The target was an SHSP domain-containing protein from a bacterium.

Target sequence: MIKFKSKKSIDDEIIRLLAGFSQMHLPALMDELNKWHPPVDVIEVEDKLIIIAEIAGMSIENIKITQNEDIITIQGTREETTGKTAPVFHHMEINYGPFERNIKIPTYFVDGKINAKYRNGFLQIEIERAEITIRKIEIE

Starting minibinder sequence: MSRRVELVFDIRALGVRVRLITERSDDGISYSIRFDRGGQRIERDIEDPEQFRRLVRLTRRAKPFFDRLARQ

A model of the two together, with the target as the first chain:
């Protein structure tokens, strides 16, 4: 069992209230609510898999892409820059803070060459399918 | 004269309404969070606007998470 260390913070109190209302296991709720999940498209064109993640406002060095078997993980932290000390909050929908997206890919792309680029707030990951060598076997 | 702005999230799966409240008065700006669930009300003052900002985002993520689970 993973045990959260108590801090005197209202954030922890609010999460504990939600866990109580839902009767959810607290560590699972903390993991889900402490990070946001960028929207992602996964499409296959010809012999390539293209993953497009919408993650505006980032520097490339703050985005990490890893692969473990058939899971591609995109993660990082989007920091908010604010200059106001006491704003009135009218509407807030933009996500900030740590983000993570785990993407399962078809097995025939697992060993493929991966390239990534980040442009205009979109991260594009391109995975090439491995070449297949076919040999004809003759029966006598 | 005071002005009150509420960001309201109804988390239907939990039967709870969460209000994130900004109030401007002659004494400045105050922040609070209120939970209404059935006949129970829980309210907490939030002194730090950055903490309020984080709680708004947390609540916004919680709503679709719980409501999606209820559709299973």
């Amino acid at each position: 069992m993973i045990k959260f260390k108590s801090k005197k913070s209202i954030d922890d109190e609010i999460i504990r209230l939600l866990a109580g209302f839902s009767q959810m296991h607290l560590p699972a709720l903390m993991d889900e609510l402490n990070k946001w999940h960028p929207p992602v498209d996964v499409i296959e064109v010809e012999d390539k898999l293209i993953i497009i993640a919408e993650i505006a406002g980032m520097s490339i060095e703050n985005i990490k892409i890893t692969q473990n078997e058939d899971i591609i993980t995109i993660q990082g932290t989007r920091e908010e820059t604010t200059g106001k000390t006491a704003p009135v909050f009218h509407h807030m929908e933009i996500n900030y803070g740590p983000f993570e997206r785990n993407i399962k890919i078809p097995t025939y792309f697992v060993d493929g060459k991966i390239n990534a680029k980040y442009r205009n707030g979109f991260l594009q990951i391109e995975i090439e399918r491995a070449e297949i060598t076919i040999r004809k076997i003759e029966i006598e | 004269m005071s002005r009150r702005v509420e960001l309201v999230f109804d988390i239907r799966a939990l039967g709870v309404r969460v209000r994130l409240i900004t109030e401007r008065s002659d004494d400045g700006i105050s922040y609070s969070i209120r939970f209404d669930r059935g006949g129970q009300r829980i309210e907490r003052d939030i002194e730090d606007p950055e903490q309020f900002r984080r709680l708004v985002r947390l609540t916004r993520r919680a709503k679709p998470f719980f409501d999606r689970l209820a559709r299973q």

Every structure and effect described here was computed by a predictive model, not measured.

## Variant 1: R53A, R57F

Under R53A and R57F, predicted affinity did not move, so the starting design remained the baseline. Both helix arginines gave up salt bridges to target E80, and F57 also lacked the hydrogen bond to the target's I94 backbone. New nonpolar contacts, including binder P49 against target P87 and F89, may have compensated.

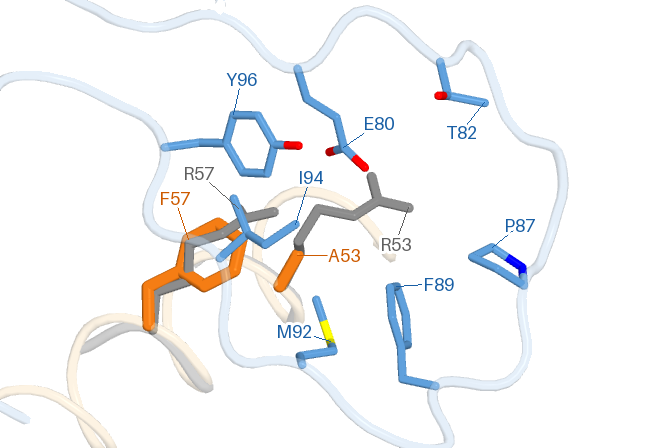
R53A and R57F near target E80, F89 and Y96, with old side chains gray, new ones orange and target residues blue. Here and below, any dashes link polar atoms that lie close in one sampled model; the discussion ignores those that don't recur across predictions.

## Variant 2: R53A

After R53A alone, the binder showed a predicted gain in affinity and became the baseline. Alanine touched only target F89, abandoning E80, T82 and M92, while binder P49 again met target P87 and F89. A small side chain probably let the helix settle closer. By comparison, R57F had apparently cancelled this benefit.

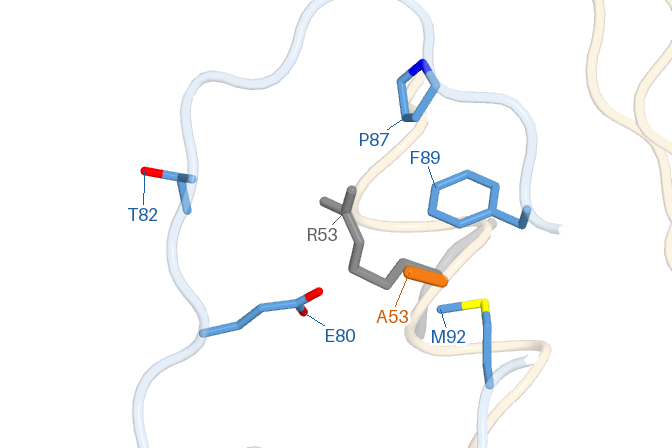
R53A with target E80, T82, P87, F89 and M92.

## Variant 3: P49A

P49A left predicted affinity as it was and was not kept. Alanine at this helix position touched target P87 and F89 just as proline had, suggesting that the ring was dispensable.

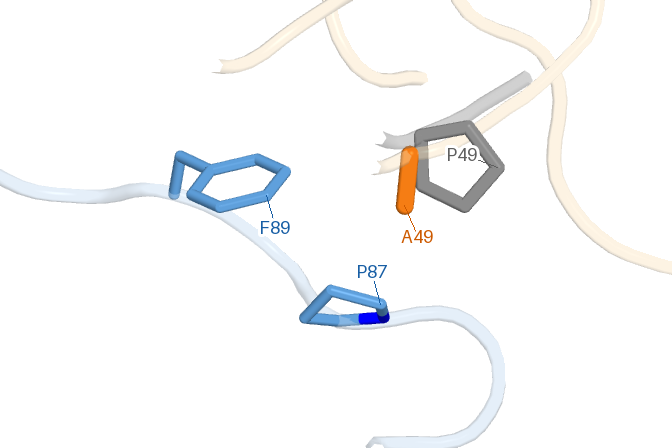
P49A with target P87 and F89.

## Variant 4: R57F, R61Y

Under R57F and R61Y, predicted affinity fell, and the baseline stood. F57 only grazed the target, losing the links to E80 and I94. Y61 hydrogen-bonded to target H37 but gave up arginine's contacts with L33, W36 and N95. Rigid aromatics seemed poor substitutes for these long, flexible hydrogen-bond donors.

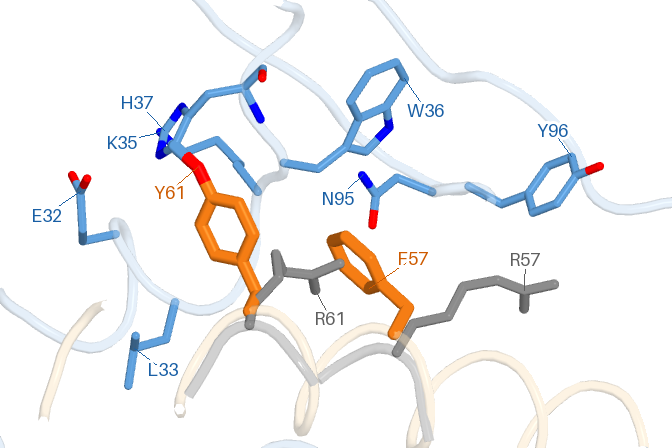
R57F and R61Y near target L33, W36, H37, N95 and Y96.

## Variant 5: L55F, L69M

After L55F and L69M, predicted affinity matched the baseline, and neither was retained. On the helix, F55 still lay against target I10, D11 and I14, and M69 against target M24. Different hydrophobic shapes reached the same partners without evident benefit.

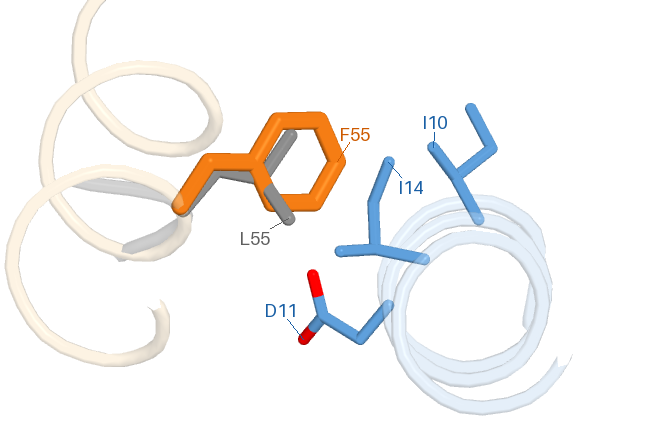
L55F with target I10, D11 and I14.

## Variant 6: A53M, R61D

A53M with R61D weakened predicted affinity and was discarded. The model could not place this binder reliably, so its contacts offered no explanation. Methionine restored bulk near target F89, and aspartate reversed the charge of a hydrogen-bonding arginine; either could have been responsible.

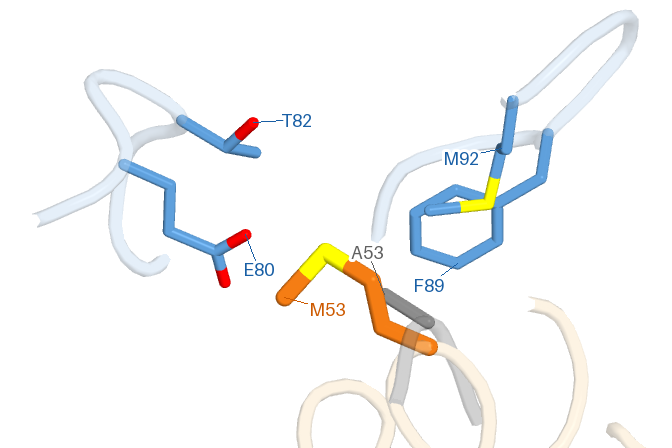
A53M with target E80, T82, F89 and M92.

## Variant 7: T22Q, I29V

Under T22Q and I29V, predicted affinity rose, giving a new baseline. On strand 2, threonine had touched only target V88; the longer glutamine also reached F89 and hydrogen-bonded to its backbone. On strand 3, V29 kept target A86 and added V88. Either mutation could have improved the fit against this loop.

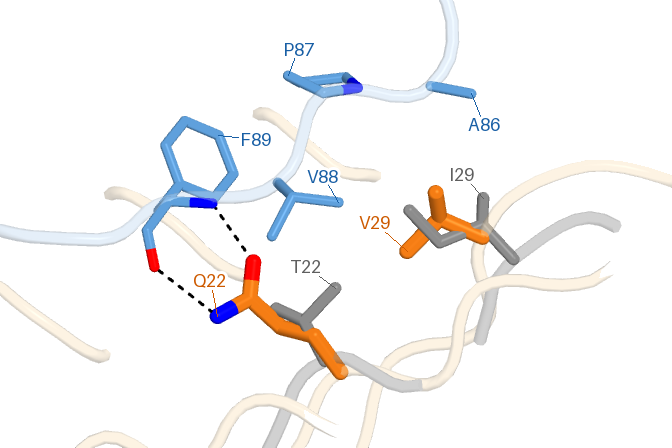
T22Q and I29V with target A86, P87, V88 and F89.

## Variant 8: L7F, R24G

After L7F and R24G, predicted affinity was level with the baseline, which was kept. On strand 1, F7 extended leucine's contacts with target F89 and H90 to H91 and M92, while G24 lost a marginal touch on target V88. Glycine, which tends to destabilize strands, may have offset any benefit.

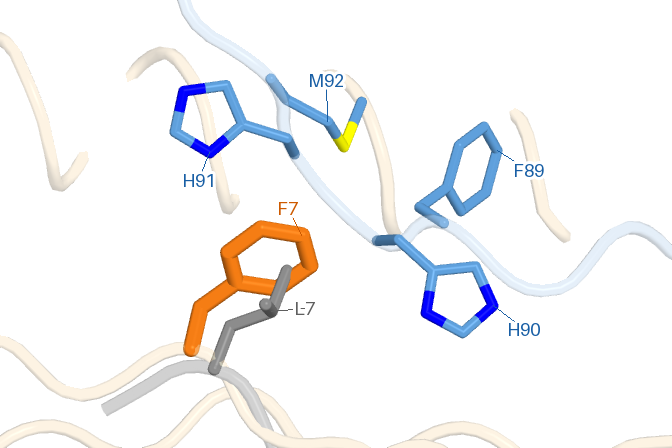
L7F with target F89, H90, H91 and M92.

## Variant 9: Y31F, Q51E

Y31F with Q51E lowered predicted affinity and was dropped. F31, on strand 3, still touched target F89 but lacked the hydroxyl to hydrogen-bond with the P87 backbone. E51, on the helix, preserved contact with target I10. The missing bond was the likelier cause, though it was not tested alone.

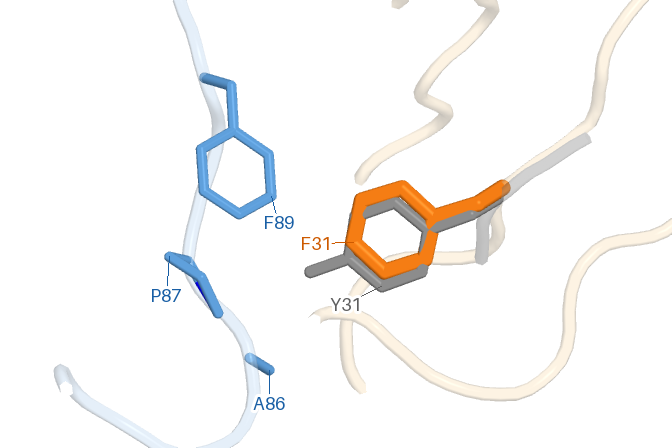
Y31F with target A86, P87 and F89.

## Variant 10: I46W, F65Y

Under I46W and F65Y, predicted affinity declined, and both were rejected. W46, in a loop, added target F4 to its I10 contact, and Y65, on the helix, added target L33. However, binder R44 lost target I10 and binder L55 lost target D11, so the extra bulk may have displaced neighbors.

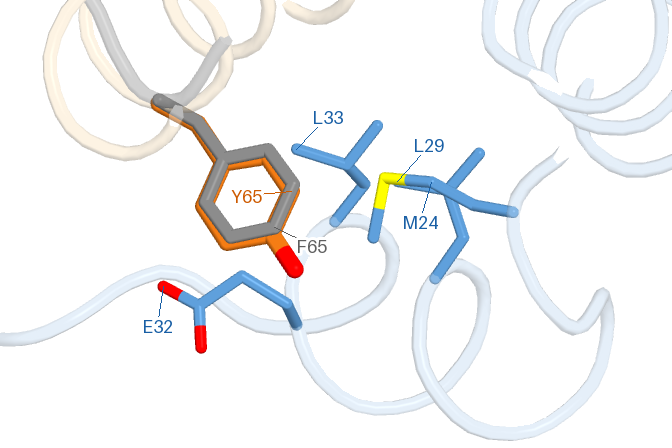
F65Y with target M24, L29, E32 and L33.

## Variant 11: L7I, V29I, R37H, F65L

After L7I, V29I, R37H and F65L, the binder showed a predicted loss in affinity, leaving the baseline in place. Both isoleucines kept their predecessors' partners. H37, on strand 3, lost the hydrogen bond to the target's F21 backbone, and L65 gained target L33 but lost M24 and L29. Shorter reach at either position could explain the decline.

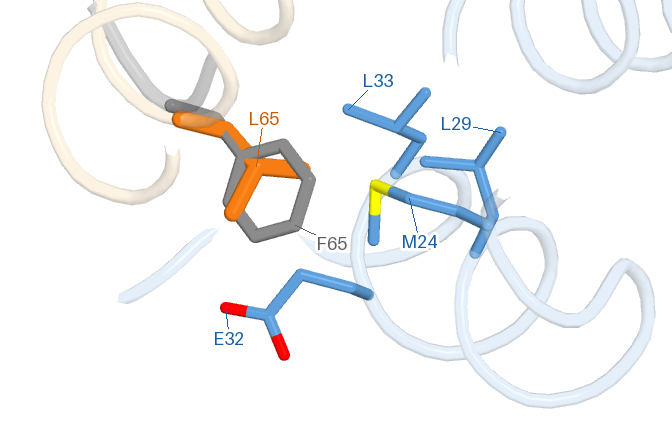
F65L with target M24, L29, E32 and L33.

## Variant 12: R24Q, R54H, R60K, R61I

Together, R24Q, R54H, R60K and R61I reduced predicted affinity and were set aside. Q24 rested on target V88, and K60 hydrogen-bonded to target E93 and N95. H54 traded a salt bridge to target D11 for a hydrogen bond, while I61 touched only target L33, with no side-chain hydrogen bonding. These polar losses plausibly outweighed the gains.

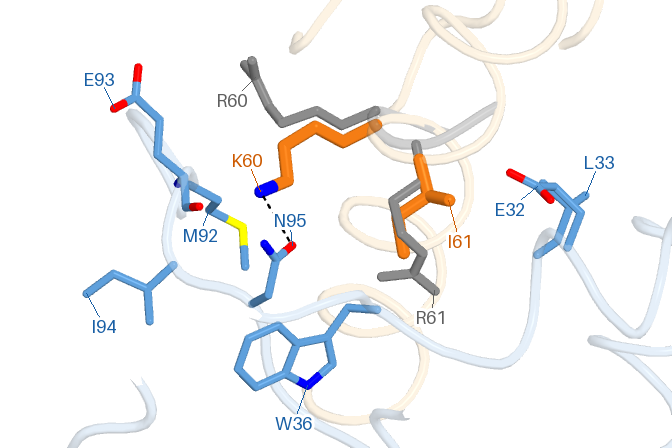
R60K and R61I near target L33, W36, M92, E93 and N95.

## Variant 13: M1H, L20N, R24K, T59M

Under M1H, L20N, R24K and T59M, predicted affinity climbed, and this variant became the baseline. Binder positions 1 and 20 made no lasting target contact before or after. K24 rested on target V88, which arginine had only brushed, and M59 reached from the helix to target L18, which threonine had not. This added nonpolar packing may have driven the gain.

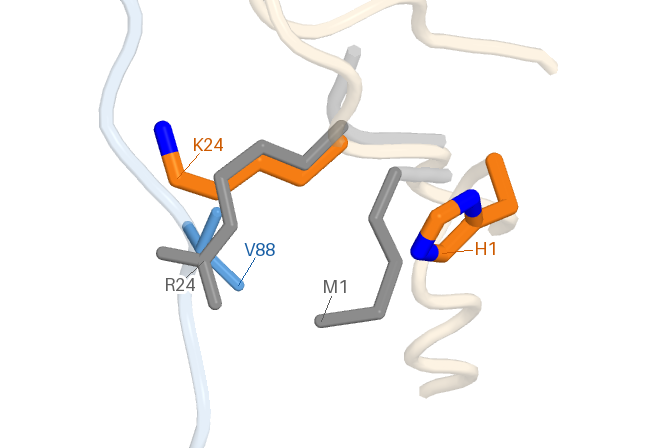
R24K and M1H, with target V88.

## Variant 14: L7I, Q22V, F52N, L58F

After L7I, Q22V, F52N and L58F, predicted affinity fell far below the baseline, and none was kept. I7 lost target M92, V22 lost target F89 and its backbone hydrogen bond, and N52 put a polar group against F89. F58 reached target L18 and L33, but binder A62 lost L33. A weakened grip around target F89 was one plausible cause.

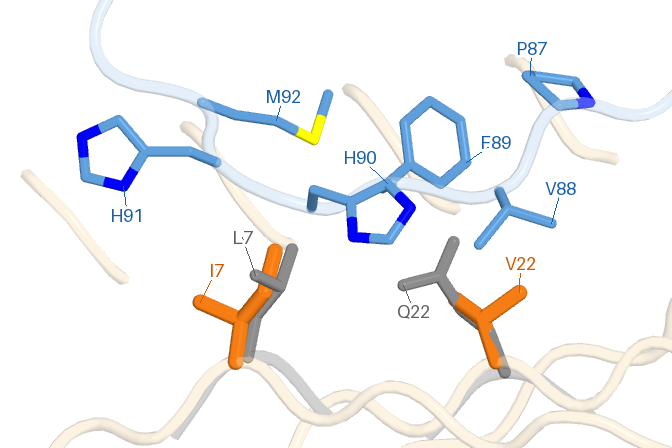
L7I and Q22V with target P87, V88, F89, H90, H91 and M92.

## Variant 15: I11L, P64E

I11L with P64E improved predicted affinity and set a new baseline. Position 11, on strand 1, still only skimmed target L18, and position 64 stayed off the target. Elsewhere, binder M59 gained target I14, binder R61 regained its hydrogen bond to target N95, and binder R68 formed a salt bridge with target E32. Removing a proline may have regularized the helix.

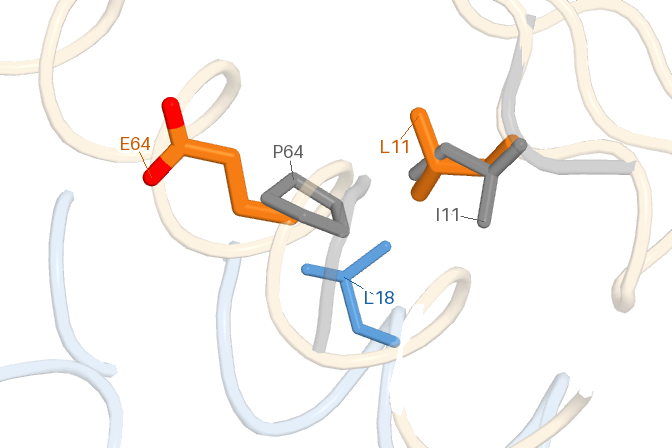
I11L and P64E, with target L18.

## Variant 16: E50A, Q51E

Under E50A and Q51E, predicted affinity held steady, and the baseline was retained. On the helix, A50 largely withdrew from target T82, while E51 kept target I10. This apparent tolerance of Q51E cast further suspicion on Y31F in variant 9, although the backgrounds differed.

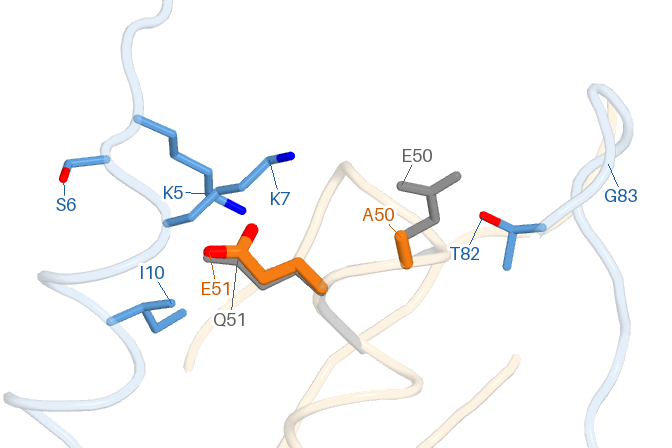
E50A and Q51E near target K7, I10, T82 and G83.

## What the predictions favor

Variant 15 was the best design, with a confidently modelled interface and far better predicted affinity than the start. It carried M1H, I11L, L20N, T22Q, R24K, I29V, R53A, T59M and P64E.

Final sequence: HSRRVELVFDLRALGVRVRNIQEKSDDGVSYSIRFDRGGQRIERDIEDPEQFARLVRLMRRAKEFFDRLARQ

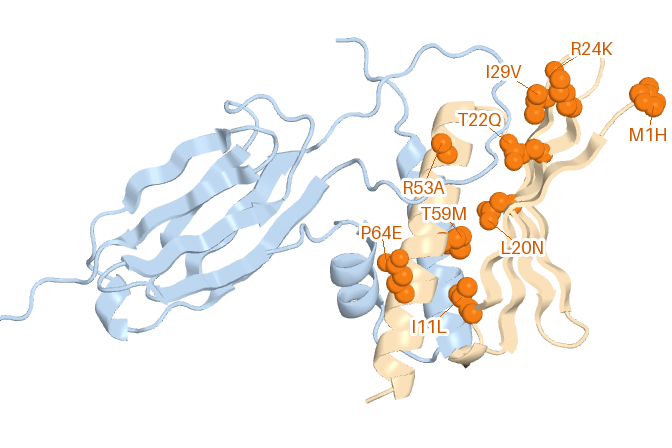
The final complex, with the target pale blue, the binder pale orange and side chains differing from the start as orange spheres.

Along the target's A86–M92 loop, the predictions favored nonpolar packing from binder L7, V29 and F52, with Q22 and Y31 hydrogen-bonding to the backbone. A small residue at binder position 53 was the only gain traced to a single mutation.

Against the target's helices, they favored hydrophobic side chains at binder positions 35, 58, 59, 65 and 66. Long, positively charged donors suited the polar sites: binder R54, R57 and R68 paired with target D11, E80 and E32, while binder R37 and R61 bonded to the target backbone at F21 and L33.

The predictions argued against replacing R57 or R61, restoring bulk at position 53, stripping the hydrogen bonds from positions 22 and 31, or returning proline to position 64, though most of this evidence came from combined mutations. Larger aromatics often reached more of the target without raising predicted affinity.